# Redesigning a minibinder against an HPt domain-containing protein

The target is an HPt domain-containing protein from Oxalobacteraceae.

Target sequence: MATVQPADQQFFARLAELNEKFAARLPSTMERLAALSQQLERAGEPGFDVAPAAGEVQAMLHTLAGSAATFGFRGLGHHARLLEQRLRVLRAFDVVAATEWQAWRAELDEYVRVAHRDPKSLG

Starting binder sequence: MSDRERERIKEDLMREYLRLAEQYLEAIEADDDDDDGEASRRERAILRERLLIILEMLEILLYE

A model of the two together, with the target as the first chain:
Amino acid sequence: MATVQPADQQFFARLAELNEKFAARLPSTMERLAALSQQLERAGEPGFDVAPAAGEVQAMLHTLAGSAATFGFRGLGHHARLLEQRLRVLRAFDVVAATEWQAWRAELDEYVRVAHRDPKSLG
Amino acid sequence: MSDRERERIKEDLMREYLRLAEQYLEAIEADDDDDDGEASRRERAILRERLLIILEMLEILLYE
């Protein structure tokens, strides 16, 4: 900006309020992701159905990937997209080894821990 | 474009951006477990696209 006007200051102040509102929901989002990760502890075991928990995680990661940058959380969104993409790959095969599921879960759990503590640090 | 026109356009775009961003945030908050979420996902995609277009226009109106 070449010159700071009162309207510019009001615009950025209002954006900051929206960013804070987005951020206020992140703890509950991360708690739900952590709970879904626990439901996937047996993923890759014969007879275990990943679809309910994995489907909800994928939808949540998709929303984070699509929205977080708009509200000032670019890294949060970027890593959500990477996790979502990997999850889509795992879900595309009929048989996926438990070690592959648990490797992805470990990264999801790390994402959740970091985002819960400080969502801006992911960037 | 005159400086007066440019400033007015910028203010209009900023107002519209805030309106759409608030609407987008509300849409995200409202739609967390709907199996019929295709319509909701479509609404969110439209809002995101409009926000990106307005942001690009705002960036064009800035020197730096």
């Amino acid at each position: 900006m070449a010159t700071v006007q009162p309207a510019d200051q009001q615009f950025f102040a209002r954006l900051a309020e929206l960013n804070e509102k987005f951020a206020a929901r992140l703890p509950s989002t991360m708690e739900r992701l952590a709970a879904l990760s626990q439901q996937l502890e047996r993923a890759g075991e014969p007879g275990f159905d990943v679809a309910p928990a994995a489907g909800e995680v994928q939808a949540m990661l998709h929303t984070l990937a699509g929205s977080a940058a708009t509200f000032g959380f670019r890294g949060l969104g970027h890593h959500a997209r990477l996790l979502e993409q990997r999850l889509r790959v795992l879900r595309a095969f009929d048989v996926v080894a438990a070690t592959e599921w648990q490797a992805w879960r470990a990264e999801l759990d790390e994402y959740v821990r970091v985002a819960h503590r400080d969502p801006k640090s992911l960037g | 474009m005159s400086d007066r026109e440019r400033e007015r356009i910028k203010e209009d775009l900023m107002r519209e951006y805030l309106r759409l961003a608030e609407q987008y945030l509300e849409a995200i908050e409202a739609d967390d477990d709907d199996d019929d979420g295709e319509a909701s996902r479509r609404e969110r995609a439209i809002l995101r696209e409009r926000l990106l277009i307005i942001l690009e226009m705002l960036e064009i109106l800035l020197y730096e």

All structures and binding outcomes here are computational predictions, and none has been measured.

## Variant 1: K10→Q, I28→F and L62→R

Q: Is predicted binding better after the binder replacements K10→Q, I28→F and L62→R, or not?

A: Not. It's far worse, and the starting binder remains the best design so far. In its first helix, K10 forms a salt bridge with target D8 and I28 rests against target T63 and S67, while L62, in the second helix, has no lasting contact. The variant cannot be placed reliably on the target. Losing a charge pair or crowding the interface with a ring could be responsible, but the effects cannot be separated.

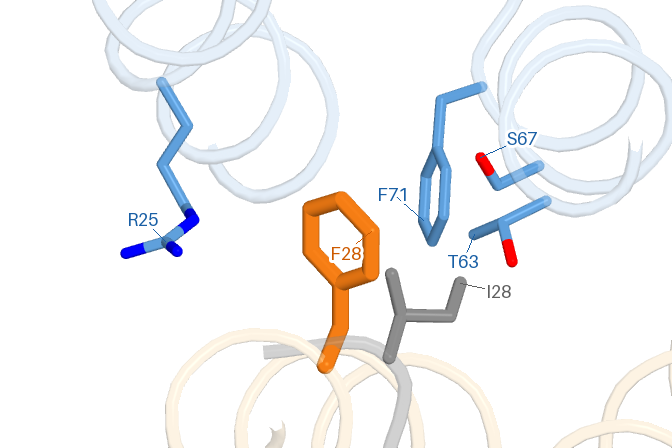
Binder I28→F near target R25, T63, S67 and F71, with the old side chain gray, the new one orange and target residues blue. Here and below, any dashes link polar atoms that lie close in one sampled model; the text follows the consensus of the predictions, so the two can differ.

## Variant 2: M14→Q, E29→F and D32→F

Q: Say the binder receives M14→Q, E29→F and D32→F. Gain, loss, or no real change in predicted binding?

A: Gain. This becomes the best design so far, and all three first-helix replacements carry forward.

Binder E29 lies against target R25, which binder D32 only grazes. In their place, F29 meets target K21, F22 and R25, and F32 covers target R25, T29, T63 and L64. The rings plausibly suit this patch because even lysine and arginine offer long nonpolar stems to cover. Binder Q14 keeps methionine's contact with target F11, gives up target A7 and hydrogen-bonds to target D8. Elsewhere, binder I28 now reaches target F71, and binder D31 hydrogen-bonds to target T63. No single replacement can take the credit.

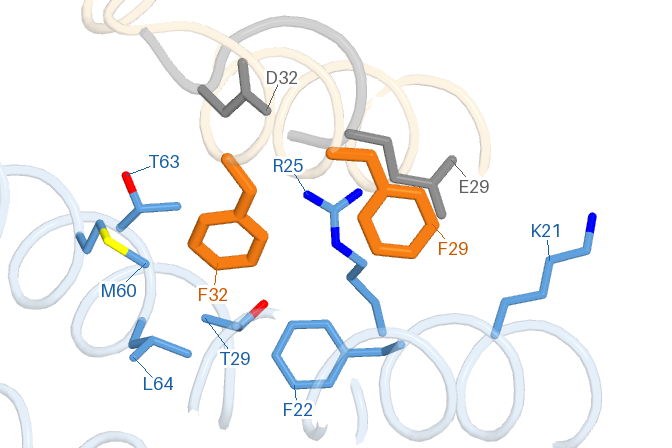
Binder D32→F and E29→F with target K21, F22, R25, T29, M60, T63 and L64.

## Variant 3: Y24→S

Q: What do you predict Y24→S does to complex formation with the target?

A: Complex formation is predicted to be disfavoured, so Y24 stays. From the binder's first helix, this tyrosine lays its ring against target S67, T70 and F71 and hydrogen-bonds to the backbone of target G66. Serine maintains none of these contacts. It also has a hydroxyl, but is probably too short to span the gap.

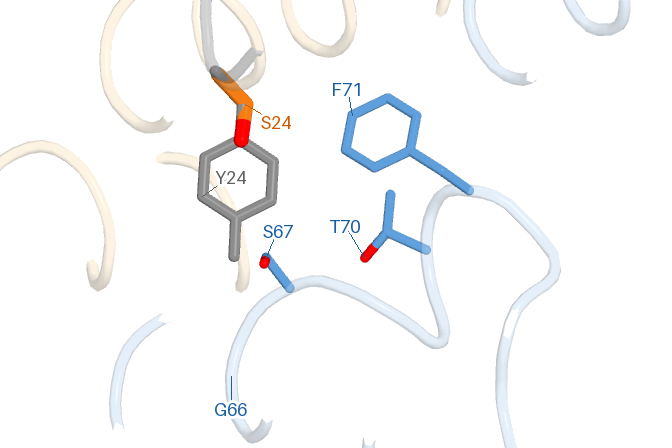
Binder Y24→S beside target G66, S67, T70 and F71.

## Variant 4: Y24→F

Q: Is the Y24→F variant predicted to bind more tightly than the best design so far?

A: No, about as tightly, and Y24 is retained. Phenylalanine loses the hydrogen bond to target G66 but still sits against target S67, T70 and F71. Read alongside the serine result, this suggests that the ring supplies most of the position's value and the hydroxyl adds little.

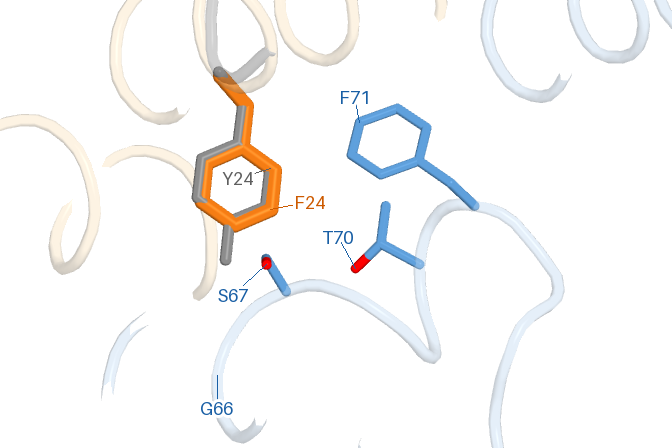
Binder Y24→F beside target G66, S67, T70 and F71.

## Variant 5: L18→Y, A21→R and F29→P

Q: Would a variant with L18→Y, A21→R and F29→P bind better or worse than the best design so far?

A: Far worse, by prediction, and it is dropped. Beforehand, binder L18 nestles against target F11, R14 and L15, binder A21 skims target L18 and F71, and binder F29 covers target K21, F22 and R25. Afterwards the binder sits differently: Y18 brushes target A69 and T70, P29 brushes target A2, and R21 finds no stable partner. Extra bulk and a helix-disrupting proline could each spoil the first helix's binding face.

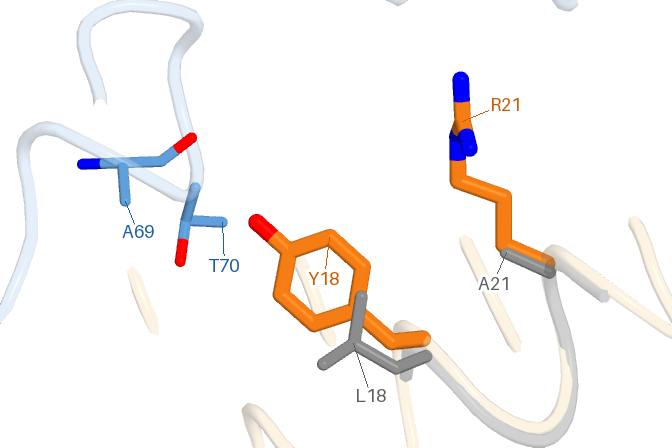
Binder L18→Y and A21→R, with the binders superimposed, near target A69 and T70.

## Variant 6: E22→M, I28→V and F29→M

Q: Is modelled binding better after E22→M, I28→V and F29→M, or not?

A: Not. It's much worse, and none is kept. In the best design so far, binder E22 touches target L18, binder I28 touches target T63, S67 and F71, and binder F29 touches target K21, F22 and R25. No dependable arrangement emerges for the variant, so there are no new contacts to explain the loss. Altering several packing residues together may cost more than altering any one.

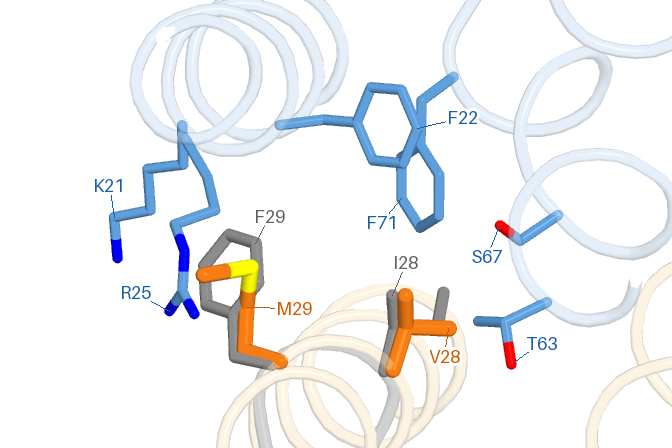
Binder F29→M and I28→V, overlaid on the earlier design, with target K21, F22, R25, T63, S67 and F71.

## Variant 7: Y17→F

Q: Say Y17→F goes into the binder. Gain, loss, or no real change in binding?

A: A predicted loss, so Y17 stays. This first-helix tyrosine lies against target F11 and L15, whereas phenylalanine keeps only F11. The lost packing may explain the result, since no hydrogen bond from binder Y17 to the target is seen. The same replacement is tolerated at binder position 24, so a conservative change has to be judged site by site.

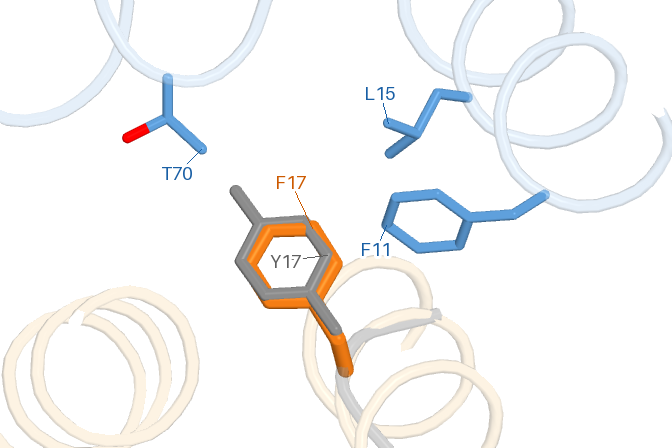
Binder Y17→F with target F11, L15 and T70.

## Variant 8: L25→W, D33→E and R48→Y

Q: How do you expect L25→W, D33→E and R48→Y to affect complex formation?

A: It is predicted to be disfavoured, and the variant is set aside. Binder L25 fits among target L18, K21, F22 and F71, and the larger tryptophan exchanges target L18 for R25. In the binder's second helix, R48 hydrogen-bonds to the backbone of target G66, while Y48 merely grazes target G66 and T70. Binder E33 preserves D33's salt bridge with target R25.

Nearby, binder F32 trades target R25 for M60, and binder D31 loses its bond to target T63. Disturbed packing and the missing arginine hydrogen bond are both plausible causes.

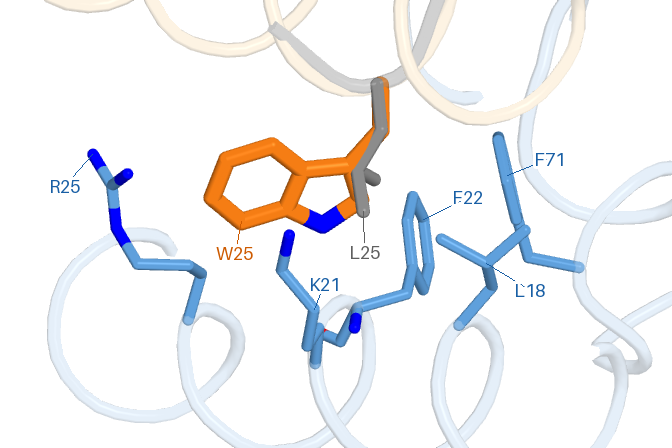
Binder L25→W among target L18, K21, F22, R25 and F71.

## Variant 9: I28→V

Q: Does the I28→V variant bind more tightly than the best design so far?

A: No, it is expected to bind about as tightly, and I28 remains. Valine, one carbon smaller, keeps target S67 but lets go of target T63 and F71, contacts that seem dispensable here. This replacement alone therefore does not account for the large loss in variant 6.

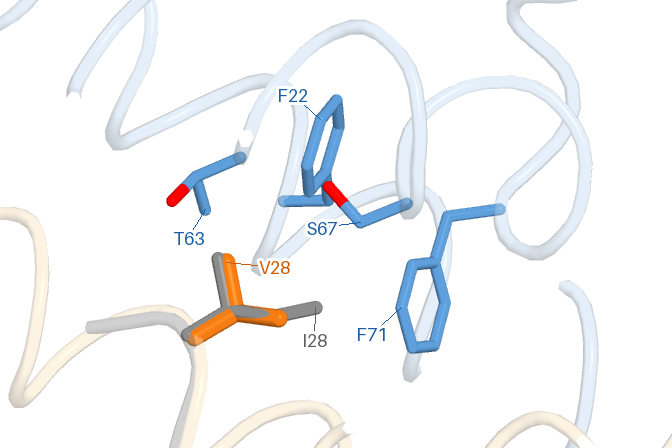
Binder I28→V with target F22, T63, S67 and F71.

## Variant 10: L51→H

Q: Would the L51→H variant bind better or worse than the best design so far?

A: Worse, as computed, so L51 stays. This leucine in the binder's second helix makes only glancing contact with target T70. Histidine presses against that threonine and hydrogen-bonds to it, so the contacts alone don't explain the loss. Leucine may support the binder's helices better than a polar side chain does.

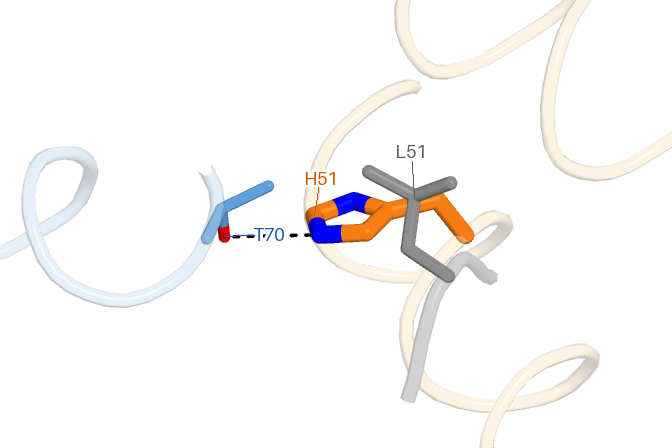
Binder L51→H next to target T70.

## Variant 11: L18→M, A21→F and F32→R

Q: Is predicted binding better after L18→M, A21→F and F32→R, or not?

A: Not. It's far worse, and all three are discarded. The binder shifts to a different placement. Its residue 18 leaves target F11, R14 and L15 for a faint contact with T70, and its residue 21 moves from the edge of target L18 and F71 onto F11, F12 and L15. Binder R32 holds nothing steadily, where F32 covers target R25, T29, T63 and L64. Crowding at position 21 or the missing ring at 32 could drive the shift.

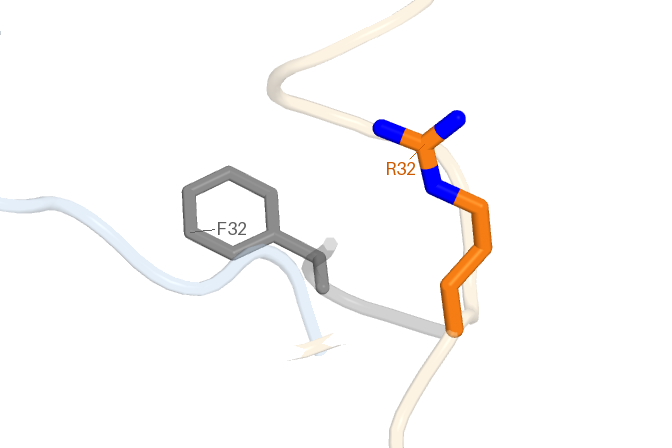
Binder F32→R, with the binders superimposed.

## Variant 12: F29→L

Q: Suppose the binder carries F29→L. Gain, loss, or no real change in binding?

A: No real change is predicted, and F29 is kept. Leucine still meets target R25 but no longer target K21 or F22. Binder I28 also loses target F71, and binder F32 loses target R25. That these losses cost so little suggests that a smaller hydrophobic side chain can suffice at position 29.

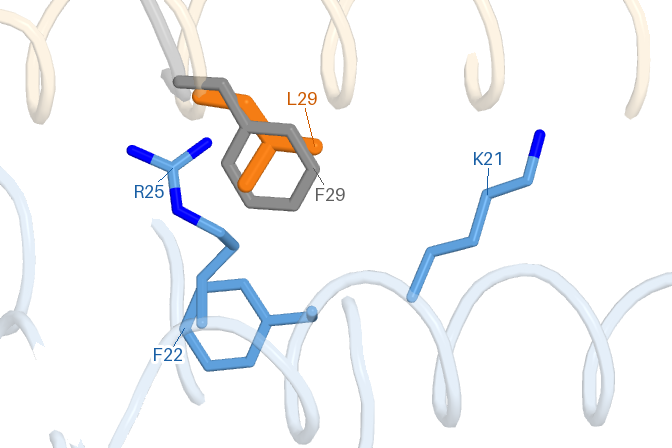
Binder F29→L with target K21, F22 and R25.

## Variant 13: E7→D

Q: What is your prediction for complex formation after E7→D?

A: It is predicted to be essentially unaffected, so E7 stays. Early in the binder's first helix, E7 holds its negative charge near that of target D8. The shorter aspartate has no persistent target contact. Any repulsion it relieves is apparently minor.

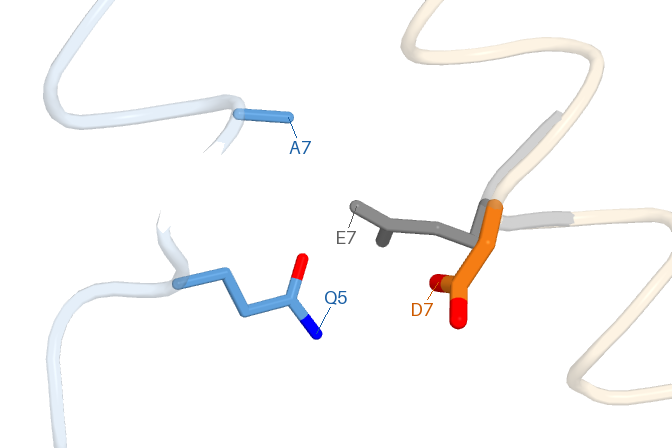
Binder E7→D near target Q5 and A7.

## Variant 14: A21→P

Q: Does the A21→P variant bind more tightly than the best design so far?

A: No, far less tightly in the prediction, and A21 is retained. The alanine only skims target L18 and F71, yet with proline no credible bound arrangement is found. Proline lacks the backbone NH needed for helical hydrogen bonding, so it probably distorts the first helix in the middle of its binding face.

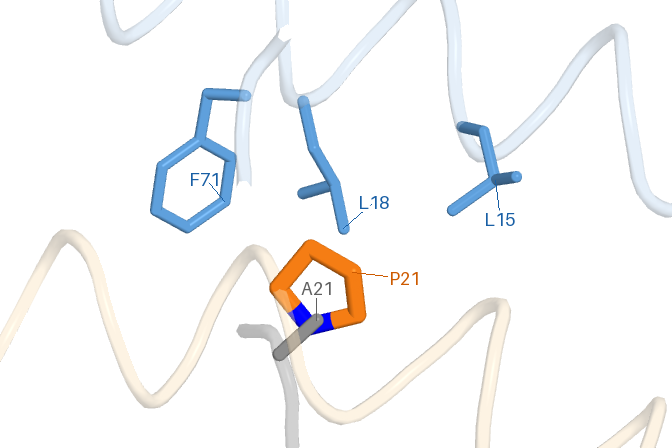
Binder A21→P, overlaid on the earlier design, with target L15, L18 and F71.

## Variant 15: D31→A

Q: Would the D31→A variant bind better or worse than the best design so far?

A: Better, by prediction, and D31→A carries forward into the new best design so far. Binder D31, late in the first helix, hydrogen-bonds to target T63, which alanine hardly reaches. The contacts thus don't explain the gain. Alanine favours helices more than aspartate does, and it may also avoid the cost of drawing a charged group partly out of water.

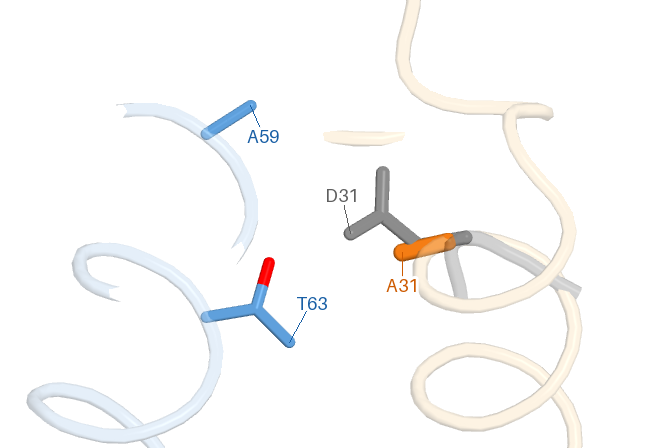
Binder D31→A beside target A59 and T63.

## Variant 16: L51→S

Q: Is computed binding better after L51→S, or not?

A: Not. It's worse, and L51 stays. Serine loses leucine's light contact with target T70. Since histidine adds contact there and also fares worse, the likelier common cause is the loss of a nonpolar, helix-favouring residue that steadies the binder itself.

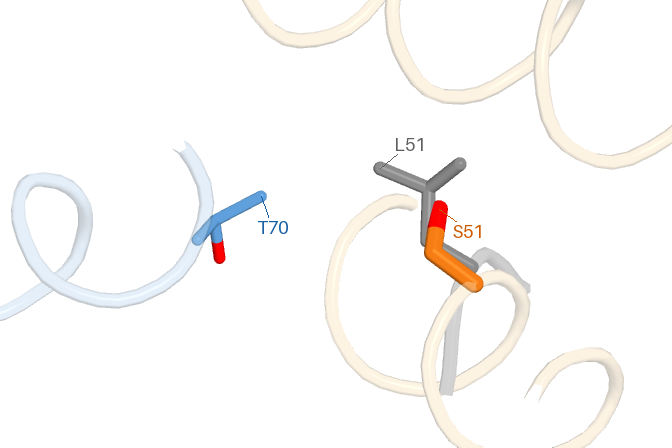
Binder L51→S next to target T70.

## Variant 17: E7→Q

Q: Say E7→Q is introduced. Gain, loss, or no real change in predicted binding?

A: No real change, so it is not adopted. Glutamine removes the negative charge near target D8 and lightly brushes target Q5 and A7. With both shortening and neutralising making little difference, binder position 7 looks peripheral.

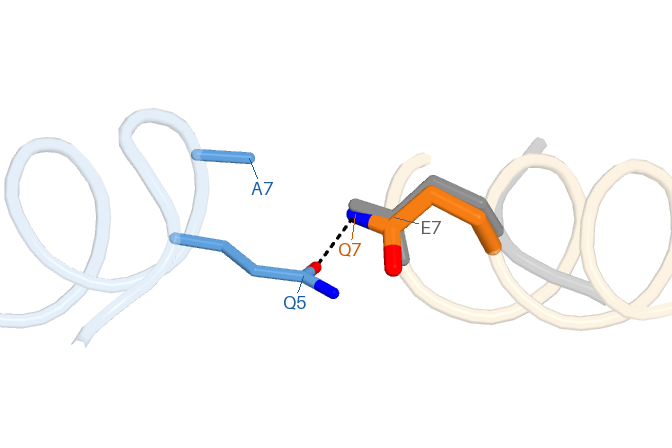
Binder E7→Q near target Q5 and A7.

## Variant 18: L62→M

Q: What effect do you predict for L62→M on complex formation?

A: It is predicted to leave complex formation about the same, and L62 remains. Near the end of the binder's second helix, leucine has no regular target partner, while flexible methionine reaches target F12. This added contact at the margin seems to contribute little.

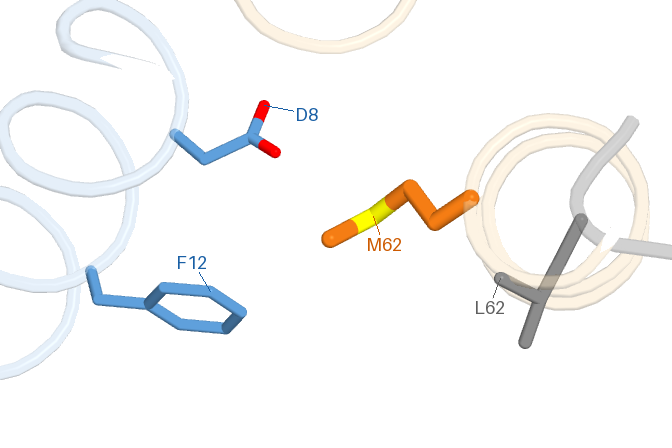
Binder L62→M with target D8 and F12.

## Variant 19: Y24→K, D33→E and R44→Q

Q: Does a variant with Y24→K, D33→E and R44→Q bind more tightly than the best design so far?

A: No, it is predicted to bind far less tightly and is not kept. Before the change, binder Y24 engages target G66, S67, T70 and F71, binder D33 pairs with target R25, and the binder's second-helix R44 just reaches target T63. The variant's position on the target is too uncertain to read contacts from. Losing the ring at 24 is a reasonable suspect, given the serine result, but its effect is not isolated here.

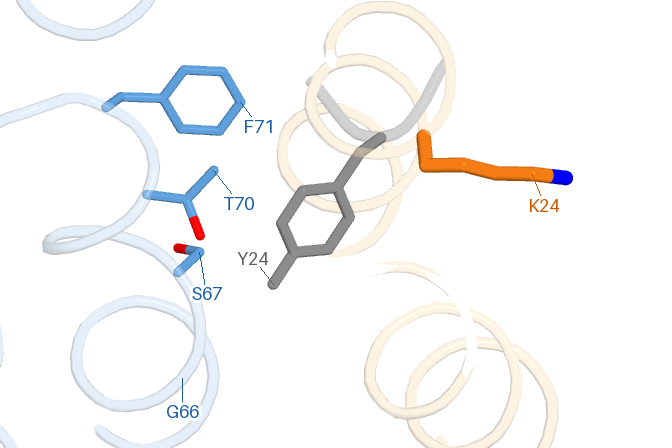
Binder Y24→K, overlaid on the earlier design, with target G66, S67, T70 and F71.

## The resulting design

The best design overall is variant 15, which carries M14→Q, E29→F, D31→A and D32→F. It is predicted to bind far better than the starting binder, and its interface is modelled with confidence.

Final binder sequence: MSDRERERIKEDLQREYLRLAEQYLEAIFAAFDDDDGEASRRERAILRERLLIILEMLEILLYE

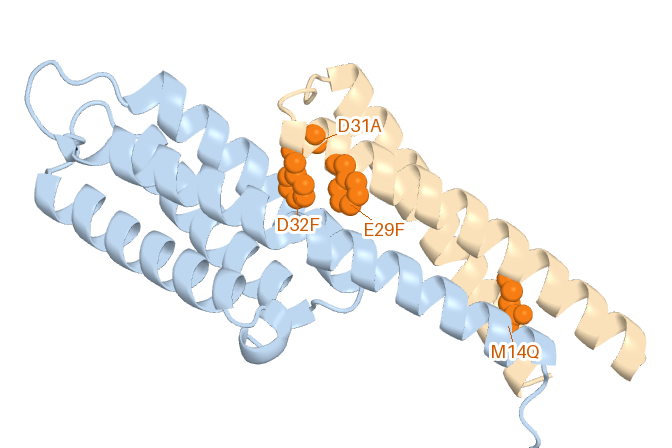
The whole complex, with the target pale blue, the binder pale orange and the side chains that differ from the start as orange spheres.

## What this target wants from a binder

The predictions favour a continuous first helix with a largely hydrophobic face. Binder Y17 and L18 cover target F11 and L15, with tyrosine preferred over phenylalanine at 17. Binder L25 sits among target L18, K21, F22 and F71. Binder position 24 calls for an aromatic ring, either tyrosine or phenylalanine, against target S67, T70 and F71.

Phenylalanines at binder positions 29 and 32 extend this face around target R25 and on to T29 and L64, and they are favoured as a set with binder Q14. Valine at 28 and leucine at 29 are each tolerated alone. Alanine is preferred to aspartate at binder position 31, and leucine to histidine or serine at 51, so an extra hydrogen bond is no guarantee of better predicted binding.

Polar contacts border the face: binder K10 and Q14 with target D8, binder D33 with target R25, and binder R48 with the backbone of target G66. Their individual worth is untested. The single replacements tried at binder positions 7 and 62 matter little.

The predictions argue against proline within the binding helix, removing the ring at 24 and polar residues at 51. Bulkier side chains at binder positions 18, 21, 25 and 28, and arginine at 32, also deserve caution, although that evidence comes only from combined replacements.